A binder for the DUF1508 domain-containing protein from Roseobacteraceae faces a mixed chemical surface. Strands and neighboring loops present aliphatic and aromatic side chains beside acidic ones, along with exposed backbone groups. The problem is to cover the nonpolar parts while finding partners for the polar groups that lose their water.

The target sequence is: MDGAAKVVDSSLSQAVYVDGFVFDVFIYRLDGDATWTLEVVDEVGGAHIWTTDFASDLDALAAAQTAIRKVGPVAFMSDDGEPTAS

The starting binder, a nanobody, is: EVQLVESGGGVVQPGGSLRLSCAASGFAIVISGMEWVRQAPGKGPEWVSSILGYRGTILYADSVKGRFTISRDNSKNTLYLQMNSLRPEDTALYYCARGEKTGIRYTPGAYDYSSQGTLVTVSS

The two are predicted to dock like this:
Amino acid sequence: MDGAAKVVDSSLSQAVYVDGFVFDVFIYRLDGDATWTLEVVDEVGGAHIWTTDFASDLDALAAAQTAIRKVGPVAFMSDDGEPTAS
Amino acid sequence: EVQLVESGGGVVQPGGSLRLSCAASGFAIVISGMEWVRQAPGKGPEWVSSILGYRGTILYADSVKGRFTISRDNSKNTLYLQMNSLRPEDTALYYCARGEKTGIRYTPGAYDYSSQGTLVTVSS
């Protein structure tokens, strides 16, 4: 995996809207990998990357939606540990 | 199999600059959360900066913002930290790390693999 690894984007990558807030959901993997990486960028530019790999892109999308809905969008954006958000 | 090897430490005067490098093998940094961490003498580890995932979103600790620049070269699987306007309080062991794979979401300072560290000393 050294060097110029190819990244494959899922067609399920999309903007997700919760309570008027927008979250860009990025689902991707290395070419040849069996599992997907989930990354969410909130509307103020905060990045949220899951450390758990997902067996399917559908599972990844569901995890993003569940996480944002469970705590609510404002709390989700505050929970990223960003130095500027403390 | 996972290895992180850092370089670039040394002794500099206040106001000086250093560039740290961290070569990764056994995994791709482009799909990982990567960070720099420092540990000053007699203190606990302090998260410095991160570059996250395919999008490459960058985070800085307030103490280094505006002075340090994290970057990476995905084709060389290498992470960098450009440190400018160095101060005596930046003196520390600096190491690079990969974000922990056992949590739900990336948290600065939570990592599963790290390099051994390179000493940066800022003194007149």
């Amino acid at each position: 995996m050294d060097g110029a690894a190819k990244v494959v984007d899922s067609s399920l990558s999309q903007a997700v809207y919760v309570d008027g807030f927008v979250f860009d959901v990025f689902i991707y993997r290395l070419d040849g990998d069996a599992t997907w990486t989930l990354e969410v960028v909130d509307e103020v530019g905060g990045a949220h990357i899951w450390t758990t790999d997902f067996a399917s892109d559908l599972d990844a999308l569901a995890a993003a939606q569940t996480a944002i809905r469970k705590v609510g969008p404002v709390a989700f954006m505050s929970d990223d540990g960003e130095p500027t958000a403390s | 199999e996972v290895q992180l090897v850092e370089s670039g430490g040394g002794v500099v005067q206040p106001g000086g600059s250093l560039r740290l490098s961290c070569a990764a093998s056994g995994f791709a940094i482009v799909i990982s959360g990567m960070e720099w961490v420092r540990q000053a003498p007699g203190k606990g580890p302090e998260w410095v900066s991160s570059i996250l995932g395919y999008r490459g979103t960058i985070l800085y600790a307030d103490s280094v913002k505006g002075r340090f620049t994290i970057s990476r070269d995905n084709s060389k699987n290498t992470l960098y930290l450009q440190m400018n306007s160095l101060r005596p309080e930046d003196t520390a062991l600096y190491y690079c790390a990969r974000g922990e794979k056992t949590g739900i979401r990336y948290t600065p300072g939570a990592y599963d693999y790290s390099s051994q560290g390179t000493l940066v000393t800022v003194s007149s």

Numbering runs sequentially along each chain and follows no antibody scheme. All structures and outcomes here are calculated, and only experiments could confirm them. Each candidate is built on the current lead, initially the starting nanobody, and compared with it.

The first candidate combines L52I and E100K. Binder Leu52 grazes target Glu39 and Ala47, while binder Glu100 makes a backbone hydrogen bond to target Thr51. The pair is computed to be neutral and is set aside. Ile52 rests against target Ala47 and Ile49, but Lys100 finds no steady partner, so gain and loss may cancel.

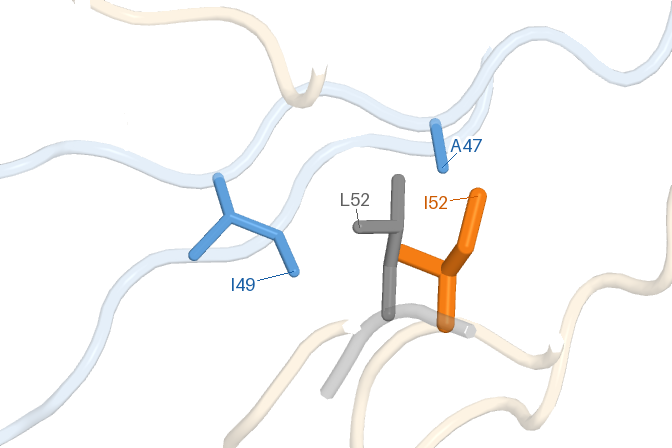
L52I is shown by target Ala47 and Ile49, with the old side chain gray, the new one orange and target residues blue. Throughout, dashed lines are the polar contacts of just the one model drawn; the discussion ignores those that don't recur across predictions.

Next come Y54N and L59H. Binder Tyr54 lies against target Val7 and Tyr28, with backbone hydrogen bonds to Tyr28 and Glu39; binder Leu59 skims target Pro83. The computed effect is negligible, and the lead stays. Asn54 keeps the tyrosine's contacts, suggesting that the ring is dispensable, and His59 touches and hydrogen-bonds to target Glu82.

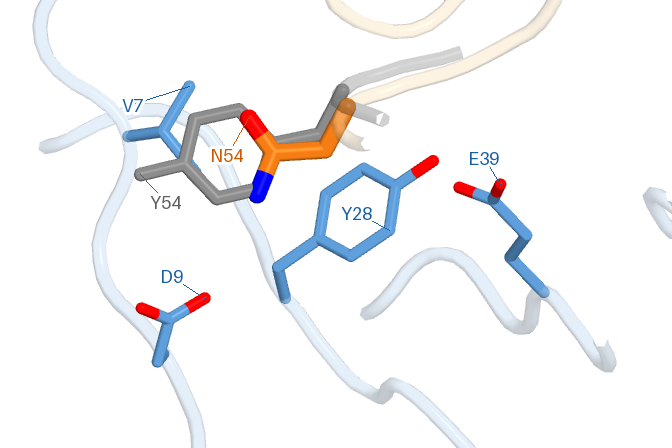
Y54N appears among target Val7, Asp9, Tyr28 and Glu39.

G103D and R105G alter the binder's third hypervariable loop, CDR3. Gly103 makes backbone hydrogen bonds to target Thr51 and Thr52. Arg105 hydrogen-bonds to target His48, leans on Trp50 and Phe76, and forms a salt bridge with Asp79. The combination is computed to be unfavorable. No reliable pose emerges, so crowding at 103 and lost contacts at 105 are only possible causes.

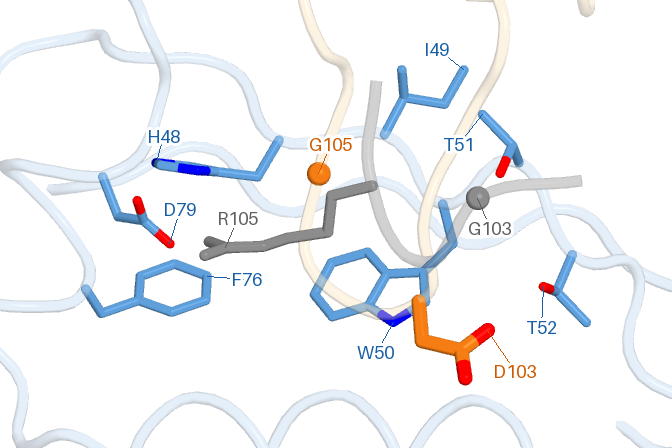
G103D and R105G are overlaid on the earlier pose, near target His48, Trp50, Thr51 and Asp79.

Y106W enlarges a binder residue that contacts target Ile49 and pairs with it backbone to backbone. This change is computed to be neutral and is not kept. Trp106 preserves both interactions, and binder Arg105 adds packing against target His48. The larger ring apparently offers little extra.

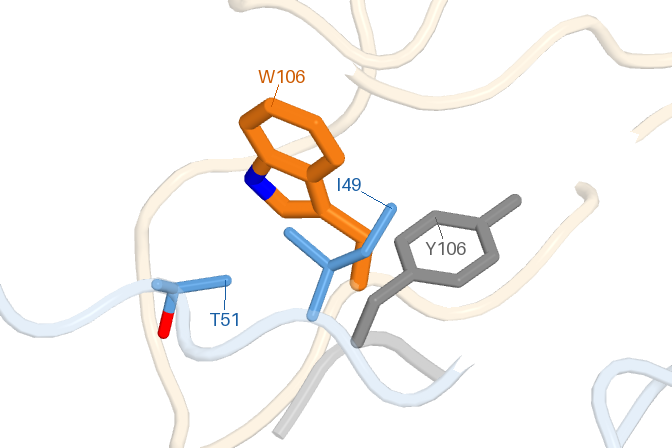
Y106W is drawn beside target Ile49 and Thr51.

T57A trims a binder threonine resting on target Ala47, while R105K replaces the arginine that reaches target His48, Trp50, Phe76 and Asp79. The computed result is essentially unchanged, as is the lead. Ala57 scarcely reaches its partner, but Lys105 contacts all four of the arginine's and keeps the salt bridge, probably because it too is long and cationic.

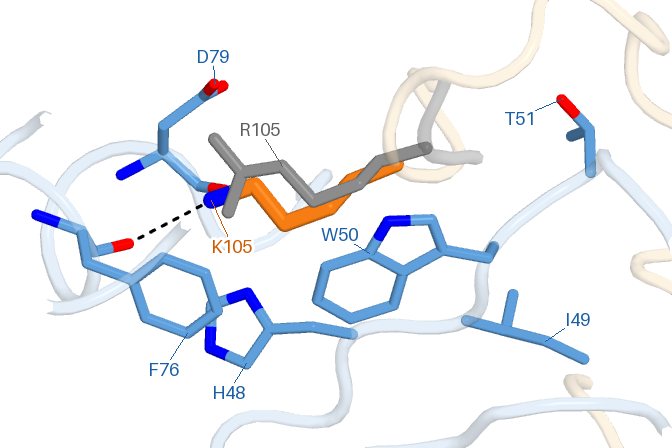
R105K is shown with target His48, Trp50, Phe76 and Asp79.

Y54R and R55P alter neighbors in the binder's CDR2, where Tyr54 meets target Val7, Tyr28 and Glu39, and Arg55 lies against target Phe26 and Glu39. Together they are computed to be unfavorable. The binder cannot be placed with confidence. Proline may distort the backbone that hydrogen-bonds here, though the new arginine could also contribute.

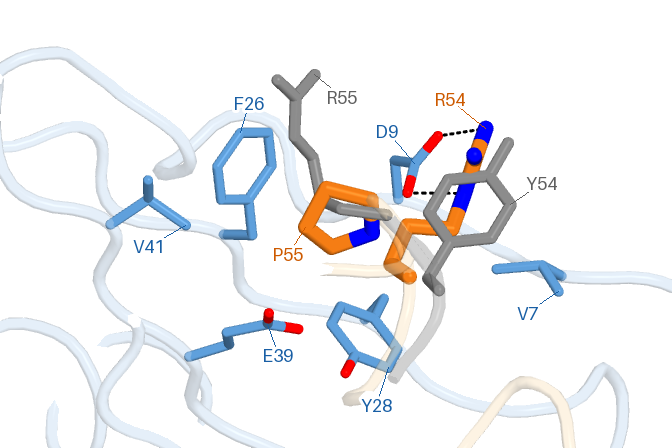
Y54R and R55P appear near target Val7, Phe26, Tyr28 and Glu39.

Another candidate carries R55Q and L59I, replacing the arginine on target Phe26 and Glu39 and the leucine that brushes target Pro83. It is computed to be strongly favorable and becomes the current lead. Gln55 keeps the same partners, Ile59 has no lasting contact, and binder Ile104 gains a backbone hydrogen bond to target Thr51. These modest differences do not explain so large a gain, and neither change can be credited alone.

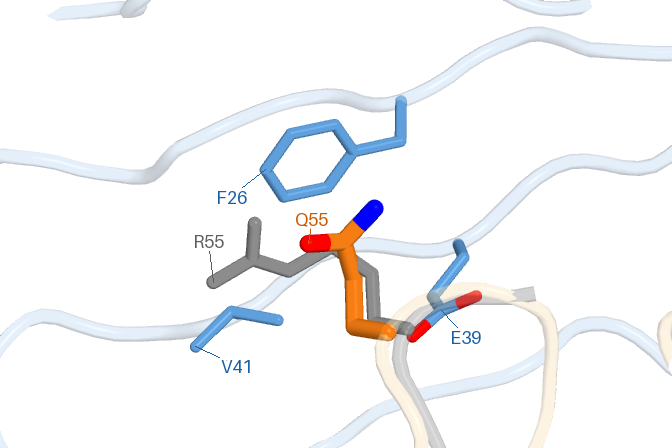
R55Q is drawn with target Phe26, Glu39 and Val41.

G53V and R105Q follow. Binder Gly53 lightly touches target Tyr28, Glu39 and Ile49; Arg105 now lies against target Ile49, Trp50 and Phe76, still salt-bridged to Asp79. This pair is computed to be strongly unfavorable. Without a trustworthy pose the cause is uncertain: valine may not fit where glycine does, and glutamine lacks the charge for the salt bridge.

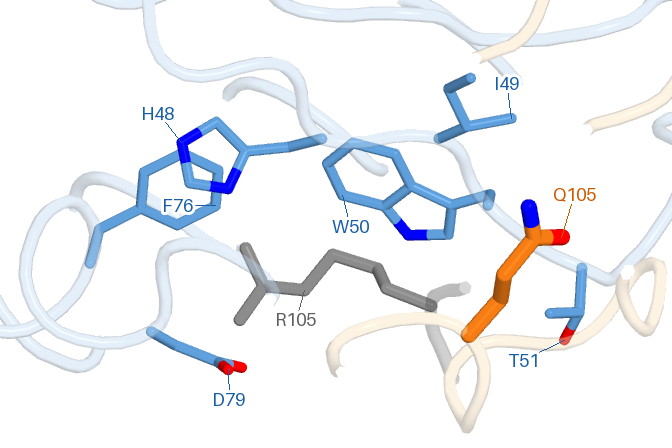
R105Q is overlaid on the earlier pose, beside target Ile49, Trp50, Phe76 and Asp79.

I104T and R105Y replace that same arginine and its neighbor Ile104, whose backbone bonds to target Thr51. Computed to be favorable, both changes enter the current lead. Thr104 retains the backbone bonds, and Tyr105 settles against target His48, Ile49 and Trp50. Binder Gln55 adds a backbone hydrogen bond to target Glu39, and binder Lys101 adds packing against target Thr51. A ring among aromatic neighbors may offset the lost salt bridge, although threonine's share is unknown.

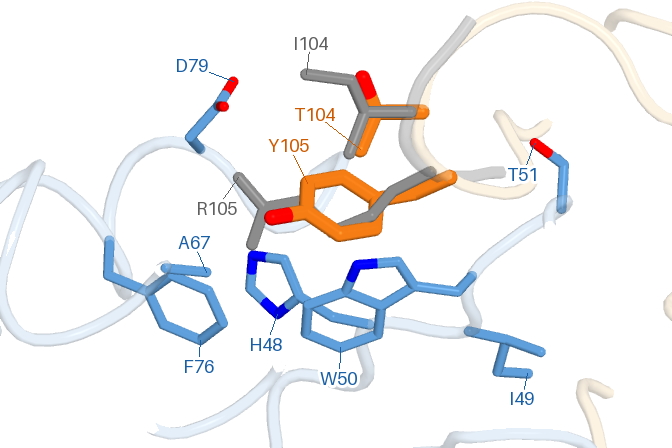
I104T and R105Y are shown along target His48, Ile49, Trp50 and Thr51.

T102I changes a binder residue that just reaches target Thr51, while Y105R removes the ring from target His48, Ile49 and Trp50. The candidate is computed to be unfavorable. Arg105 hydrogen-bonds to target His48 and the Phe76 backbone and touches Asp79. Binder Tyr54 and Lys101 find new hydrogen bonds, but backbone bonds disappear from Tyr54 to target Tyr28 and from binder Gly103 and Thr104 to target Thr51. The loop seems to sit less well.

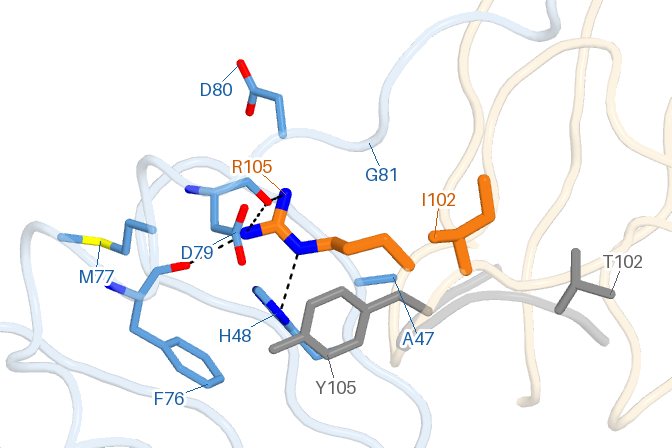
T102I and Y105R appear near target His48, Phe76 and Asp79, with the old binder overlaid on the new pose.

V30Y puts a ring in the binder's CDR1, where valine contacts target Val7. The change is computed to be unfavorable. Tyr30 keeps that contact, reaches target Leu30 and hydrogen-bonds to the Ala5 backbone, while binder Trp47 and Pro108 pick up target Pro83. These added contacts leave the loss unexplained.

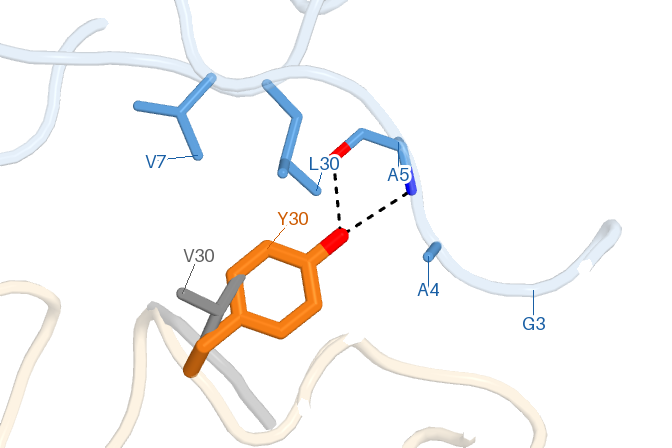
V30Y is drawn near target Ala5, Val7 and Leu30.

Y105N, on its own, shortens the binder side chain covering target His48, Ile49 and Trp50. Its effect is computed to be strongly unfavorable. Asn105 only hydrogen-bonds to target Asp79, and binder Thr104 loses its backbone pairing with target Thr51. The tyrosine likely both covers this patch and steadies the adjoining backbone.

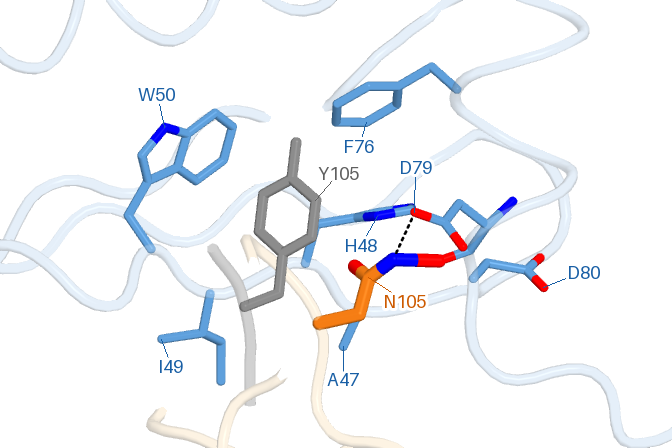
Y105N is shown among target His48, Ile49, Trp50 and Asp79.

Y106I replaces a binder tyrosine that, in the current lead, holds target Ile49 only through backbone pairing. It is computed to be favorable and is carried forward. Ile106 keeps the hydrogen bond and also nestles against Ile49. Regaining nonpolar contact probably helps, whereas tryptophan earlier only preserved packing already present.

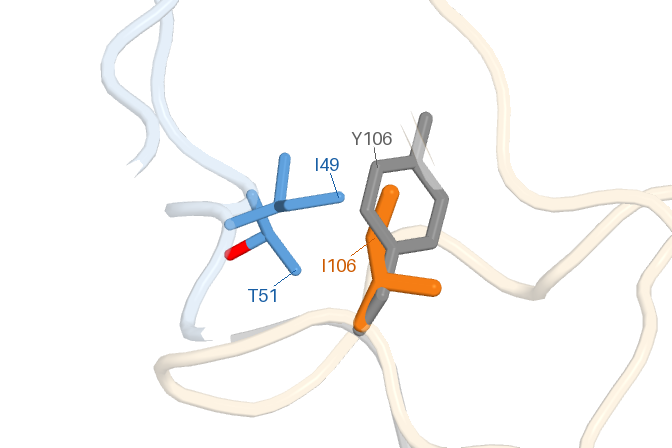
Y106I appears beside target Ile49 and Thr51.

I31V removes one carbon from a binder side chain resting on target Tyr28 and Leu30. It is computed to make little difference, so isoleucine stays. Val31 reaches both partners, suggesting that either branched side chain suffices.

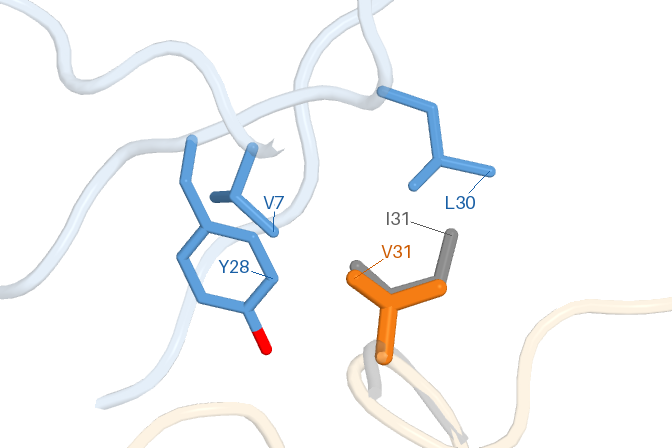
I31V is drawn with target Val7, Tyr28 and Leu30.

Y105D and I106V change the tyrosine on target His48, Ile49 and Trp50 and the isoleucine paired with target Ile49. The two are computed to be strongly unfavorable. Asp105 touches only target His48, and Val106 has no stable contact. A short carboxylate probably suits this aromatic, acid-flanked patch poorly, though valine's role is not isolated.

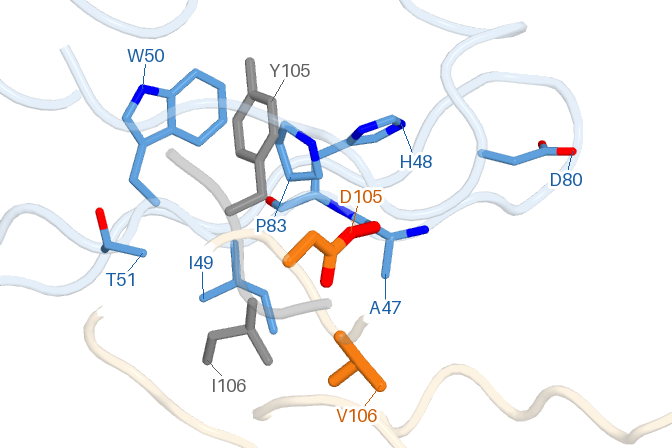
Y105D and I106V are shown near target His48, Ile49 and Trp50.

Q55W and T57L add bulk to CDR2, where Gln55 contacts target Phe26, Glu39 and Val41, and Thr57 meets target Ala47. This candidate is computed to be strongly unfavorable. Trp55 retains only target Phe26, losing the backbone hydrogen bond to Glu39, while Leu57 spans target Val41 and Ala47. The larger side chains may keep the loop from seating closely.

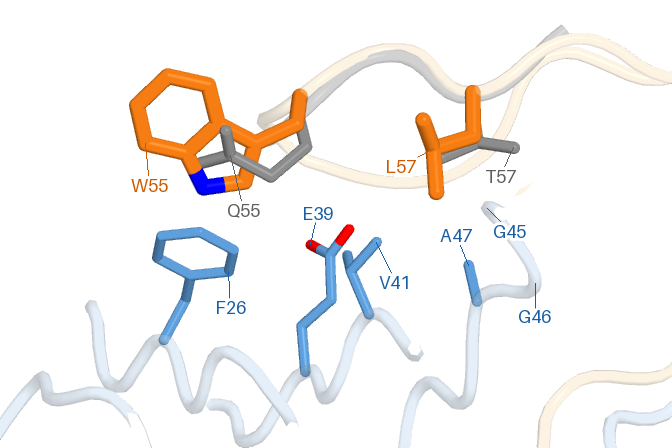
Q55W and T57L appear by target Phe26, Glu39, Val41 and Ala47.

K101T and Y105L replace the lysine that touches target Thr51 and salt-bridges to Asp53, and the tyrosine on target His48, Ile49 and Trp50. The combination is computed to be strongly unfavorable. Thr101 merely grazes target Thr51, and Leu105 keeps target His48 and Trp50 but misses Ile49, although binder Leu52 gains contact with target Ala47. Losing the salt bridge, the ring or both may be responsible.

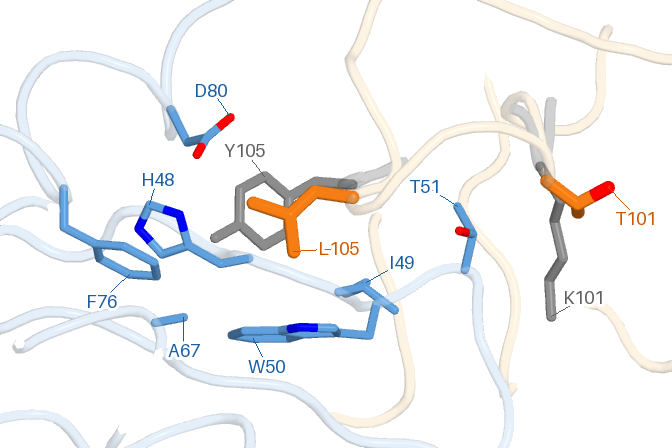
K101T and Y105L are drawn with target His48, Ile49, Trp50 and Thr51.

The best design overall carries R55Q, L59I, I104T, R105Y and Y106I. It is computed to be far more favorable than the start, with moderate confidence in its predicted interface.

Its sequence is: EVQLVESGGGVVQPGGSLRLSCAASGFAIVISGMEWVRQAPGKGPEWVSSILGYQGTIIYADSVKGRFTISRDNSKNTLYLQMNSLRPEDTALYYCARGEKTGTYITPGAYDYSSQGTLVTVSS

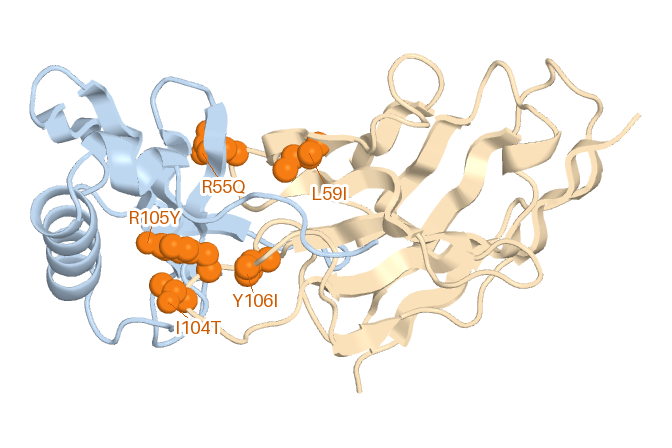
The whole final complex shows the target in pale blue and the binder in pale orange, with changed side chains as orange spheres.

The predictions favor a binder whose CDR3 backbone, at positions 103, 104 and 106, hydrogen-bonds to target Thr51 and Ile49. Single changes support tyrosine at 105, across target His48, Ile49 and Trp50, and the branched, nonpolar isoleucine at 106. Lysine at 101 supplies a positive charge for target Asp53, though its value is not tested alone.

Elsewhere, the predictions favor compact nonpolar residues at binder positions 28, 30 and 31, against target Val7, Tyr28 and Leu30. Binder position 54 accepts tyrosine or asparagine with its backbone bonds intact, while moderately sized Gln55 and Thr57 cover target Phe26, Glu39, Val41 and Ala47. The predictions disfavor tyrosine at binder position 30 and asparagine at 105. Paired changes also caution against other short or uncharged nonaromatic residues at 105, replacing the glycines at 53 and 103, proline at 55, and added bulk at 55 and 57.